User: A proline sits at the start of a helix in bacterial serine acetyltransferase, just past a loop bearing two phenylalanines. What does a 67-residue minibinder need at this site?

Target: MKRMGEKLLDDYFKMRRYMEIRDKVAFFPPLKFLYNFLIDKMREKFIKVYSSDISPRCILGKKVKFPHPLGIVIGNGVTIEDNVSILQNVTIGAYHLDKKTPKTLIKKGTVLCAGAVILGSIEIGENVVIGANSIVSIDIPDNCVVVGVNRIKKKKIFDDYHV

Starting binder: SEEEELARQIFLFLQSRGPELSEEQVLRAIDRIYNDDDFDAEEDEEVAQVLEGVEEVIVQGEEELAQ

Computed backbone of the complex, before any changes:
Amino acid sequence: MKRMGEKLLDDYFKMRRYMEIRDKVAFFPPLKFLYNFLIDKMREKFIKVYSSDISPRCILGKKVKFPHPLGIVIGNGVTIEDNVSILQNVTIGAYHLDKKTPKTLIKKGTVLCAGAVILGSIEIGENVVIGANSIVSIDIPDNCVVVGVNRIKKKKIFDDYHV
Amino acid sequence: SEEEELARQIFLFLQSRGPELSEEQVLRAIDRIYNDDDFDAEEDEEVAQVLEGVEEVIVQGEEELAQ
């Protein structure tokens, strides 16, 4: 039995195949409409089964990993290479500024930790770790870790009240 | 109906190179795709045959252009 992350990837390739066929039969409206309906049903399945919205127009490598296949959003113009791990609640978008389509590339070996948000038309290098809940809108070089920092503050109490 | 007309047009499209399906089989497949909320293309034999037939027609057309 396949793991749920592998099932998500299989469903993505099926949905992408429907899109490819639709484009090839676009000259014949009955089939164009049929395949648009099939794509829409697959997007509904992604929402119902995986709580996810993954565009068939994004490009996923065959070895992309989804350890926790829920809450994931991947938009148009995103390319994700093999051996990238995408954790739960990750959002990856690309901005469209004009007729030229900006692109976002996430290179092999990179890990997108839970809640990471990738915005803009950027490149994330090889073997990068994007820390949990990080918001990234700039290019990240190979072999880097993107992290937040912790600040520790003493909880204030009314000292006069307790003195 | 619009569904019957769609099925007829898809049936005619398939007759050139696709699997030998009757117009009624195509109509049943199309009806299930549009109207069955729990539809699963991989588990429905007639739907699978229609979708495979579309791919066969496309592949045959691409092979003819490549010659």

Expert: Its helices face a nonpolar stretch including the target's Pro30, Leu31, Leu34, Tyr35 and Leu38, with charged residues nearby. Every structure and binding effect here is a computer prediction, not a measurement.

User: What do the binder mutations I10N and L51M do? Ile10 packs against target Pro30 and Leu31, and Leu51 against Tyr35 and Leu38.

Expert: The variant ranks far below the starting design, with no reliable bound arrangement. Polar asparagine may suit that nonpolar patch poorly, but either mutation could be responsible.

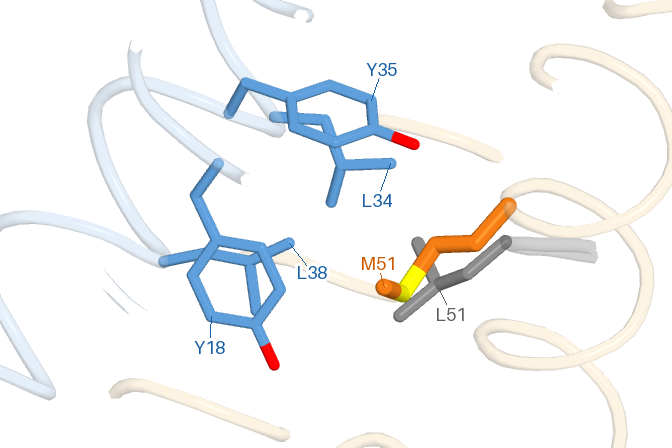
L51M near target Tyr35 and Leu38, with the old side chain gray, the new one orange and target residues blue. Only one of the repeated predictions is pictured each time, with dashes for its possible hydrogen bonds; the description keeps to bonds found in a majority of the models.

User: And Q9E with E42A? Gln9 rests on target Pro30, and Glu42 forms a salt bridge with Lys14.

Expert: It scores level with the start, which remains the running best. Glu9 still meets Pro30, while Ala42 only grazes Lys14, suggesting the bridge is dispensable.

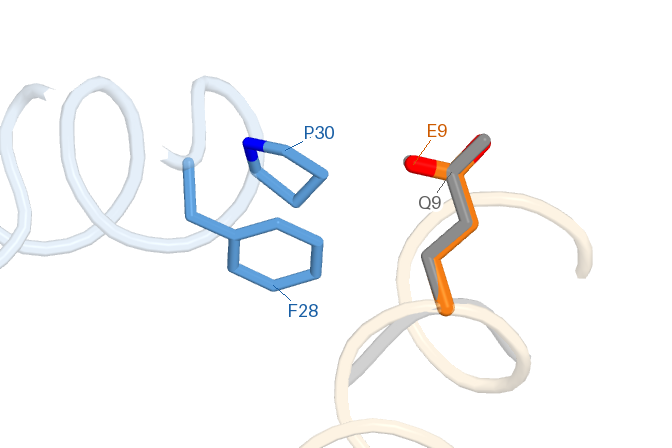
Q9E beside target Phe28 and Pro30.

User: What about Q9L and L51D, replacing the side chains on target Pro30 and on Tyr35 and Leu38?

Expert: This ranks far lower, and the prediction finds no dependable placement. Burying aspartate's charge against nonpolar residues is the likelier cost, though Q9L isn't cleared.

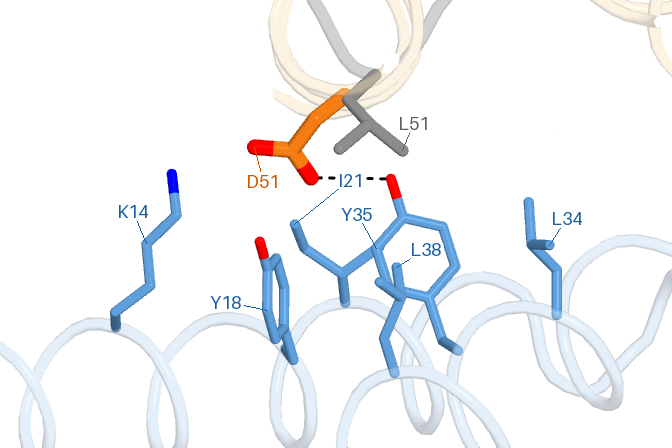
L51D with target Tyr18, Tyr35, Leu38 and their neighbors.

User: In L6Q with A41P, Leu6 starts against target Pro30 and Ala41 just brushes Tyr18. How does that fare?

Expert: It scores above the start and becomes the running best, so both mutations carry forward. Gln6 keeps the packing and adds a hydrogen bond to Pro30's backbone. Pro41 still only brushes Tyr18, and binder Ile30 leaves target Leu34. The new bond may help, as may proline stiffening the binder's loop.

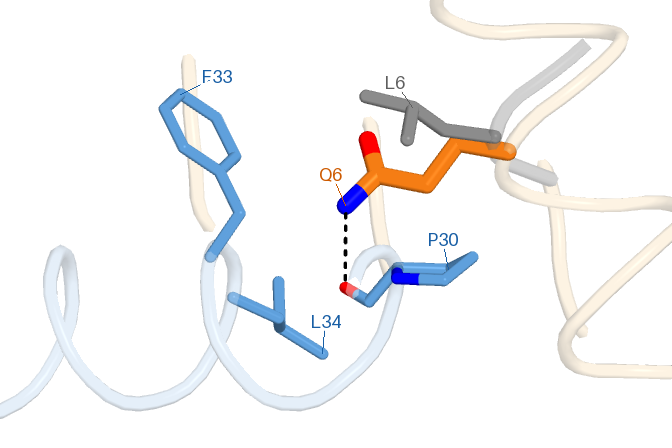
L6Q near target Pro30, Phe33 and Leu34.

User: Suppose Q9E, on target Pro30, joins I33V, where isoleucine covers Leu34, Phe37 and Leu38?

Expert: The ranking is essentially unchanged, and neither is kept. Both new residues retain those contacts, so a slightly smaller branched side chain seems sufficient at 33.

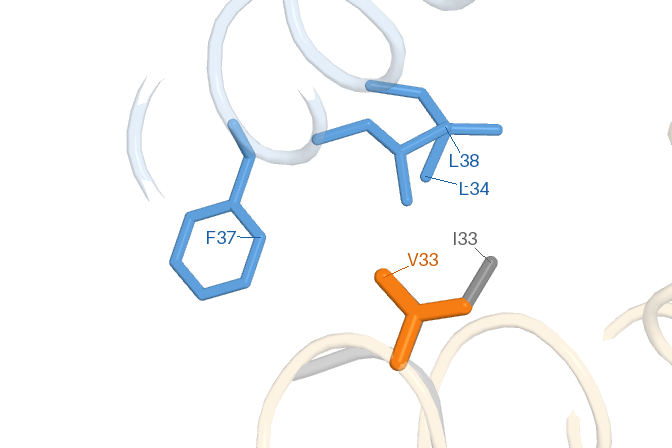
I33V facing target Leu34, Phe37 and Leu38.

User: And L51M with V54L? Leu51 lies on target Tyr35 and Leu38, Val54 on Leu31 and Tyr35.

Expert: The pair ranks worse than the running best. Met51 loses Leu38, Leu54 loses Tyr35, and Gln6's hydrogen bond disappears, despite small gains elsewhere. Both replacements are nonpolar, so shape probably matters here too.

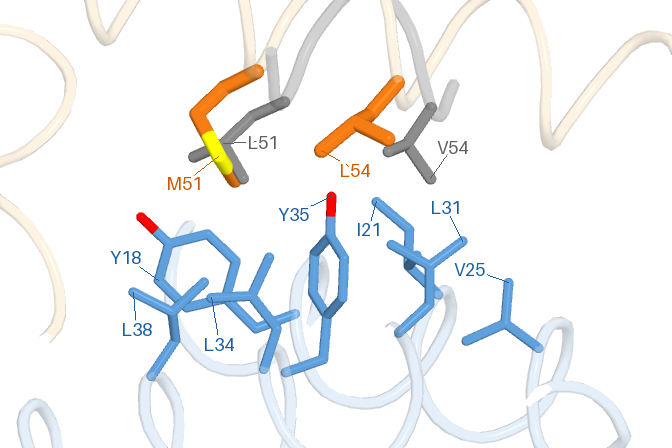
V54L and L51M around target Leu31, Tyr35 and Leu38.

User: How about Q6E and L51F? Gln6 bonds to target Pro30's backbone, while Leu51 meets Tyr35 and Leu38.

Expert: That scores below the running best. Glu6 still packs but cannot donate the hydrogen bond. Phe51 keeps both partners, though its ring may fit them less well. Either could explain the drop.

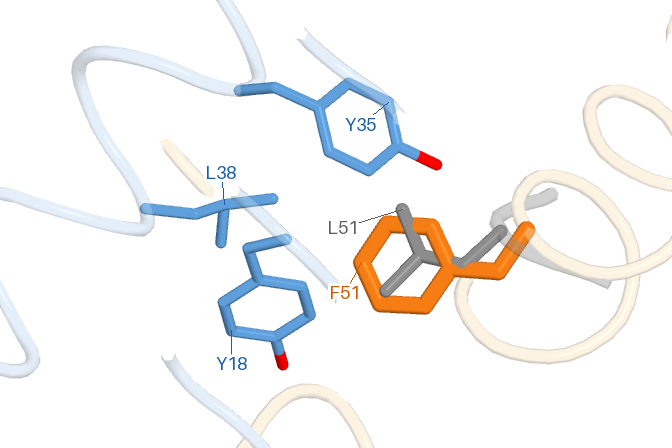
L51F beside target Tyr18, Tyr35 and Leu38.

User: What if L51V, at target Tyr35 and Leu38, comes with E62N, where glutamate forms a salt bridge with Lys24?

Expert: The variant ranks much lower. Val51 hardly reaches Tyr18, Tyr35 or Leu38, and Asn62 merely skims Lys24. Valine looks too short, although the lost bridge could contribute.

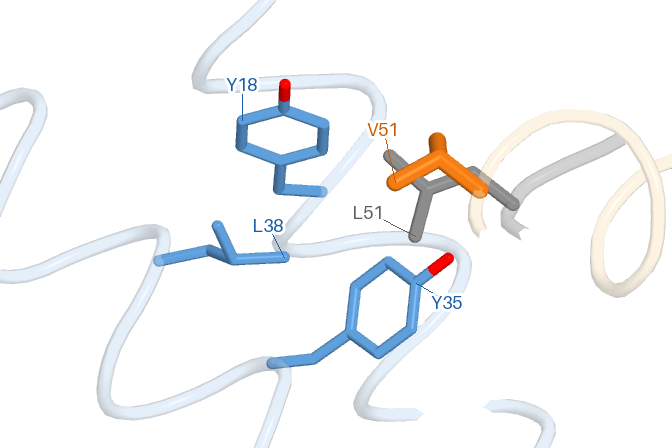
L51V with target Tyr18, Tyr35 and Leu38.

User: What of I33N and I58V? Ile33 spans target Leu34, Phe37 and Leu38, and Ile58 touches Lys24 and Val25.

Expert: Together they score far below the running best. Asn33 holds only Phe37, Val58 only Lys24, and binder Tyr34 loses target Phe33 and Leu34. A polar amide plausibly disrupts the nonpolar cluster around position 33.

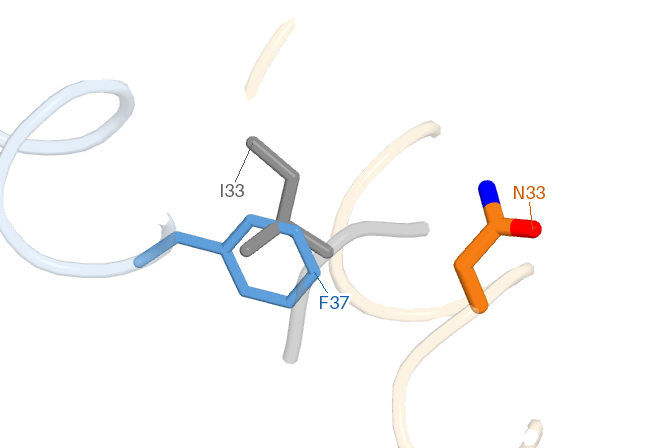
I33N near target Phe37, with the old binder overlaid on the new pose.

User: And Q9K, at target Pro30, paired with L51V, at Tyr35 and Leu38?

Expert: This ranks far worse. Lys9 stays on Pro30, but Val51 packs against Tyr18 instead of leucine's partners. Two large drops now share L51V, pointing to valine as the cause.

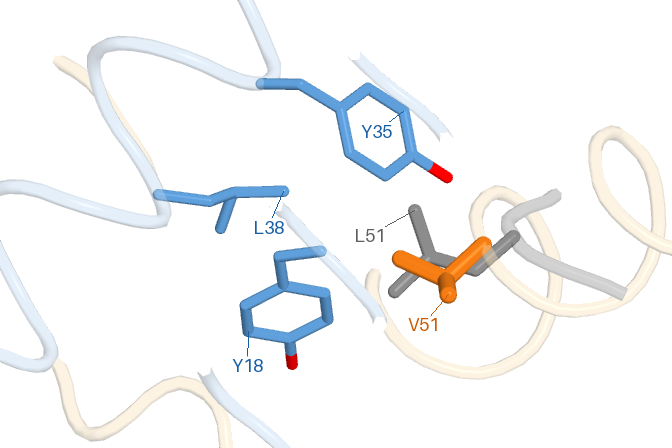
L51V among target Tyr18, Tyr35 and Leu38.

User: How does Q9E do with E42D? The original residues contact target Pro30 and Lys14, respectively.

Expert: It roughly ties with the running best and isn't kept. Glu9 remains on Pro30, and the shorter Asp42 preserves the salt bridge, though not the packing.

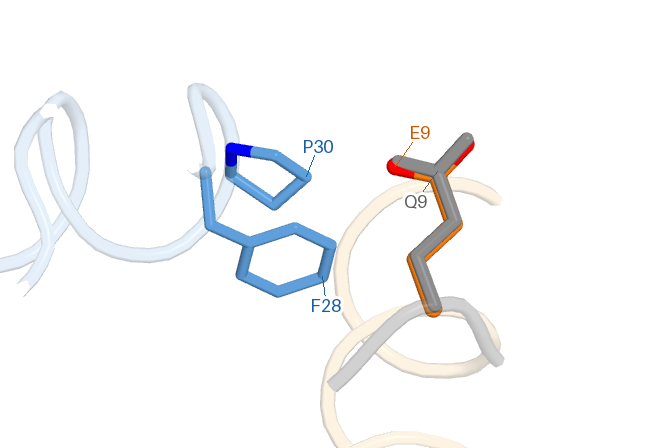
Q9E next to target Phe28 and Pro30.

User: E42Q and E62R replace the glutamates paired with target Lys14 and Lys24. What follows?

Expert: The score barely moves, and the running best stands. Gln42 hydrogen-bonds to Lys14, Arg62 has no lasting contact, and Leu51 slips off Tyr35 while packing grows elsewhere. Neither bridge appears essential, perhaps because water competes for such charges.

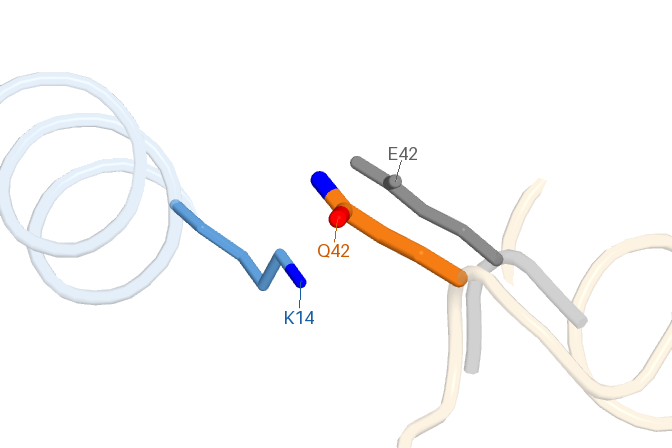
E42Q beside target Lys14.

User: What about E42Y and L51Y, at the bridge to target Lys14 and the contact with Tyr35 and Leu38?

Expert: They rank far lower. Tyr42 packs on Lys14 without a bridge, and Tyr51 keeps both partners, so contacts alone don't explain the drop. Since position 42 has tolerated other changes, bulk and a hydroxyl at 51 are the stronger suspects.

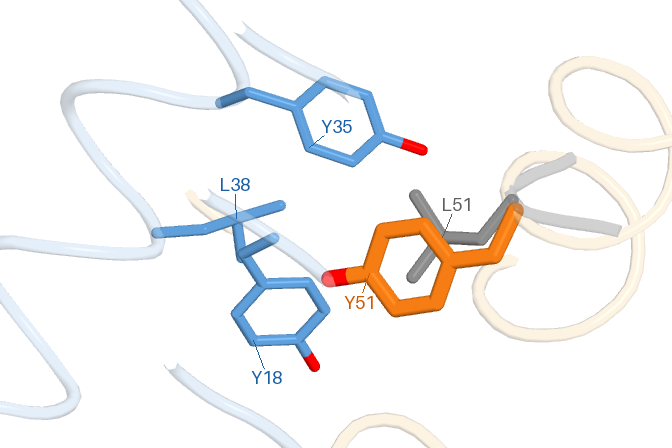
L51Y near target Tyr18, Tyr35 and Leu38.

User: And P19V with N35E? Neither Pro19, in a binder loop, nor Asn35, in its second helix, steadily touches the target.

Expert: This variant ranks higher, and both mutations enter the running best. Neither new residue makes a steady contact. Elsewhere, binder Phe13 gains target Phe27, Asp38's backbone bonds to Lys41, and Phe39 reaches Glu44, while Glu42 stops packing on Lys14. An indirect effect on the binder's shape is plausible, but can't be assigned to either mutation.

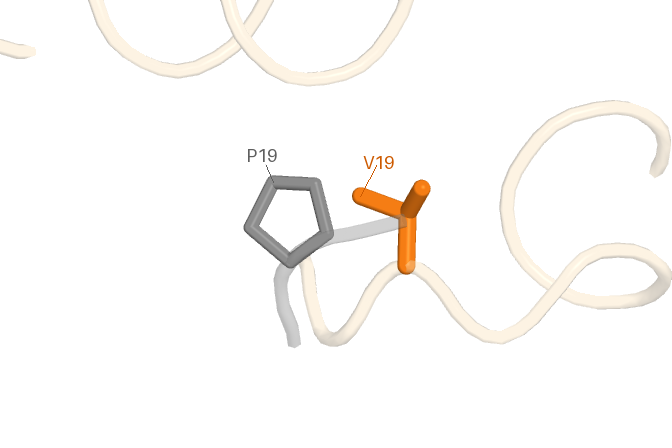
P19V, with no target residue close enough to draw.

User: What happens with I33Y and E55D? Ile33 now sits on target Leu34 and Phe37, while Glu55 bridges to Arg17 and packs against Ile21.

Expert: They score far below the new running best. Tyr33 adds Leu38 and a bond to Leu34's backbone, and Asp55 keeps Arg17 but loses Ile21. The binder's loop gains some packing but loses contacts with target Lys41, Glu44 and Lys45. Tyrosine's bulk may displace that loop, though E55D could share the blame.

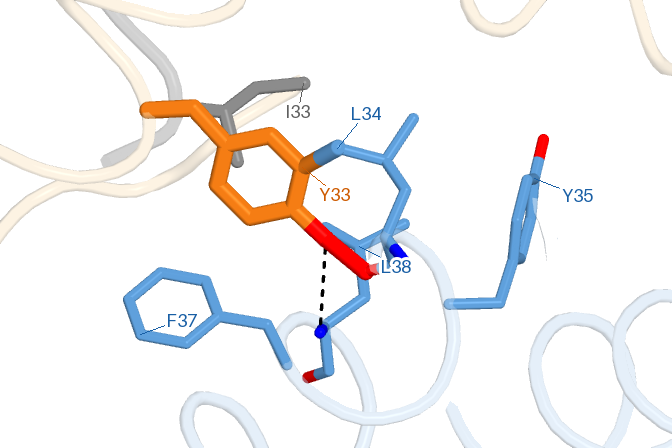
I33Y against target Leu34, Tyr35, Phe37 and Leu38.

User: And E52Q with I58V? Glu52 has no steady partner, and Ile58 touches target Ile21, Lys24 and Val25.

Expert: It ranks about equal and isn't kept. Gln52 stays clear, Val58 retains only Lys24, and binder Glu62 gains packing there. This suggests I33N drove the earlier drop involving I58V.

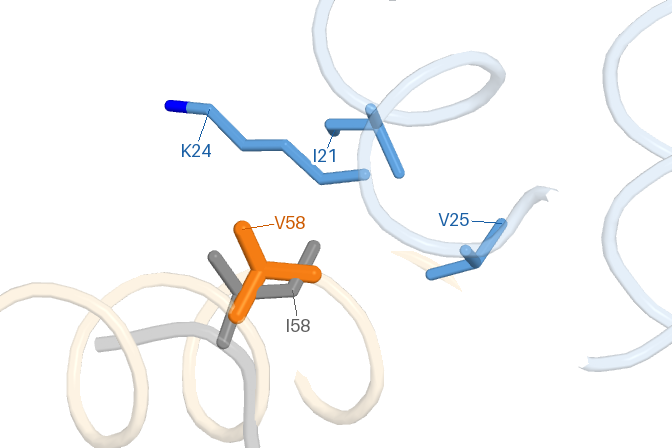
I58V facing target Ile21, Lys24 and Val25.

User: What if I58V, at those same target residues, accompanies Q60A, where glutamine makes no stable contact?

Expert: Again the score is comparable, leaving the running best in place. Ala60 stays clear and Val58 keeps only Lys24. Added packing by binder Glu55 on target Arg17 and Glu62 on Lys24 may compensate.

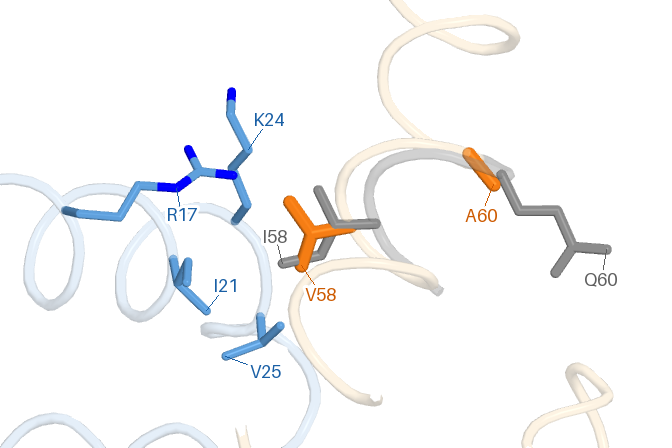
I58V and Q60A with target Arg17, Ile21, Lys24 and Val25.

User: How about F13I and D36Y? Phe13 nestles against target Phe27, Phe28 and Leu31, and Asp36's backbone bonds to Lys41.

Expert: The variant ranks lower. Ile13 keeps only Phe28, and Tyr36 scarcely meets Lys41. Binder Asp37 gains bridges to target Lys41 and Lys48 but approaches the like-charged Glu44, while Asp38 and Phe39 lose contacts. Reduced aromatic packing, the rearranged loop or both may be responsible.

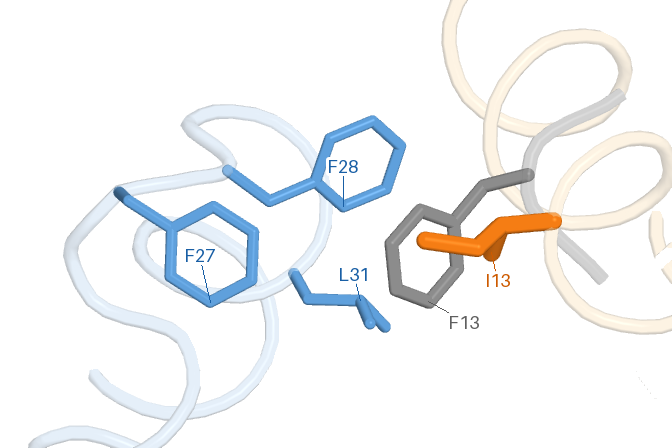
F13I near target Phe27, Phe28 and Leu31.

User: Which design is best overall, and what does this target want?

Expert: The best carries L6Q, P19V, N35E and A41P. It ranks above the start, with a confidently predicted interface.

Final binder: SEEEEQARQIFLFLQSRGVELSEEQVLRAIDRIYEDDDFDPEEDEEVAQVLEGVEEVIVQGEEELAQ

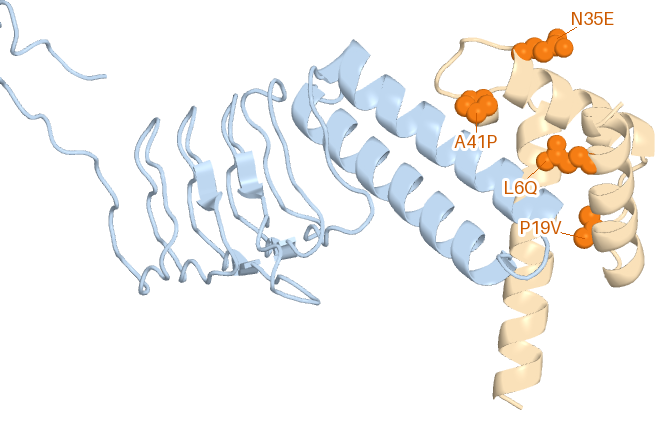
The final complex, with the target pale blue, the binder pale orange and the changed side chains as orange spheres.

The predictions favor closely fitted nonpolar side chains at the center, although mutations always come in pairs, so individual roles are inferred. Binder Leu51 on target Tyr35 and Leu38 is the clearest case: every variant replacing it, whether with a smaller, aromatic, flexible or charged residue, ranks lower. Position 33 suits isoleucine or valine against target Leu34 and Phe37, where binder Tyr34 also packs. Binder Ile10, Phe13 and Val54 cover target Leu31 and its neighbors and seem best retained.

Around this core, the predictions favor Gln6 donating a hydrogen bond to target Pro30's backbone, Glu55 reaching Arg17 and Ile21, and a loop whose Asp36 and Asp38 backbones bond to Lys41. Binder positions 42 and 62 can give up their salt bridges, 9 accepts glutamate, and 58 accepts valine. They disfavor polar or bulky replacements in the nonpolar center, even ones that add contacts.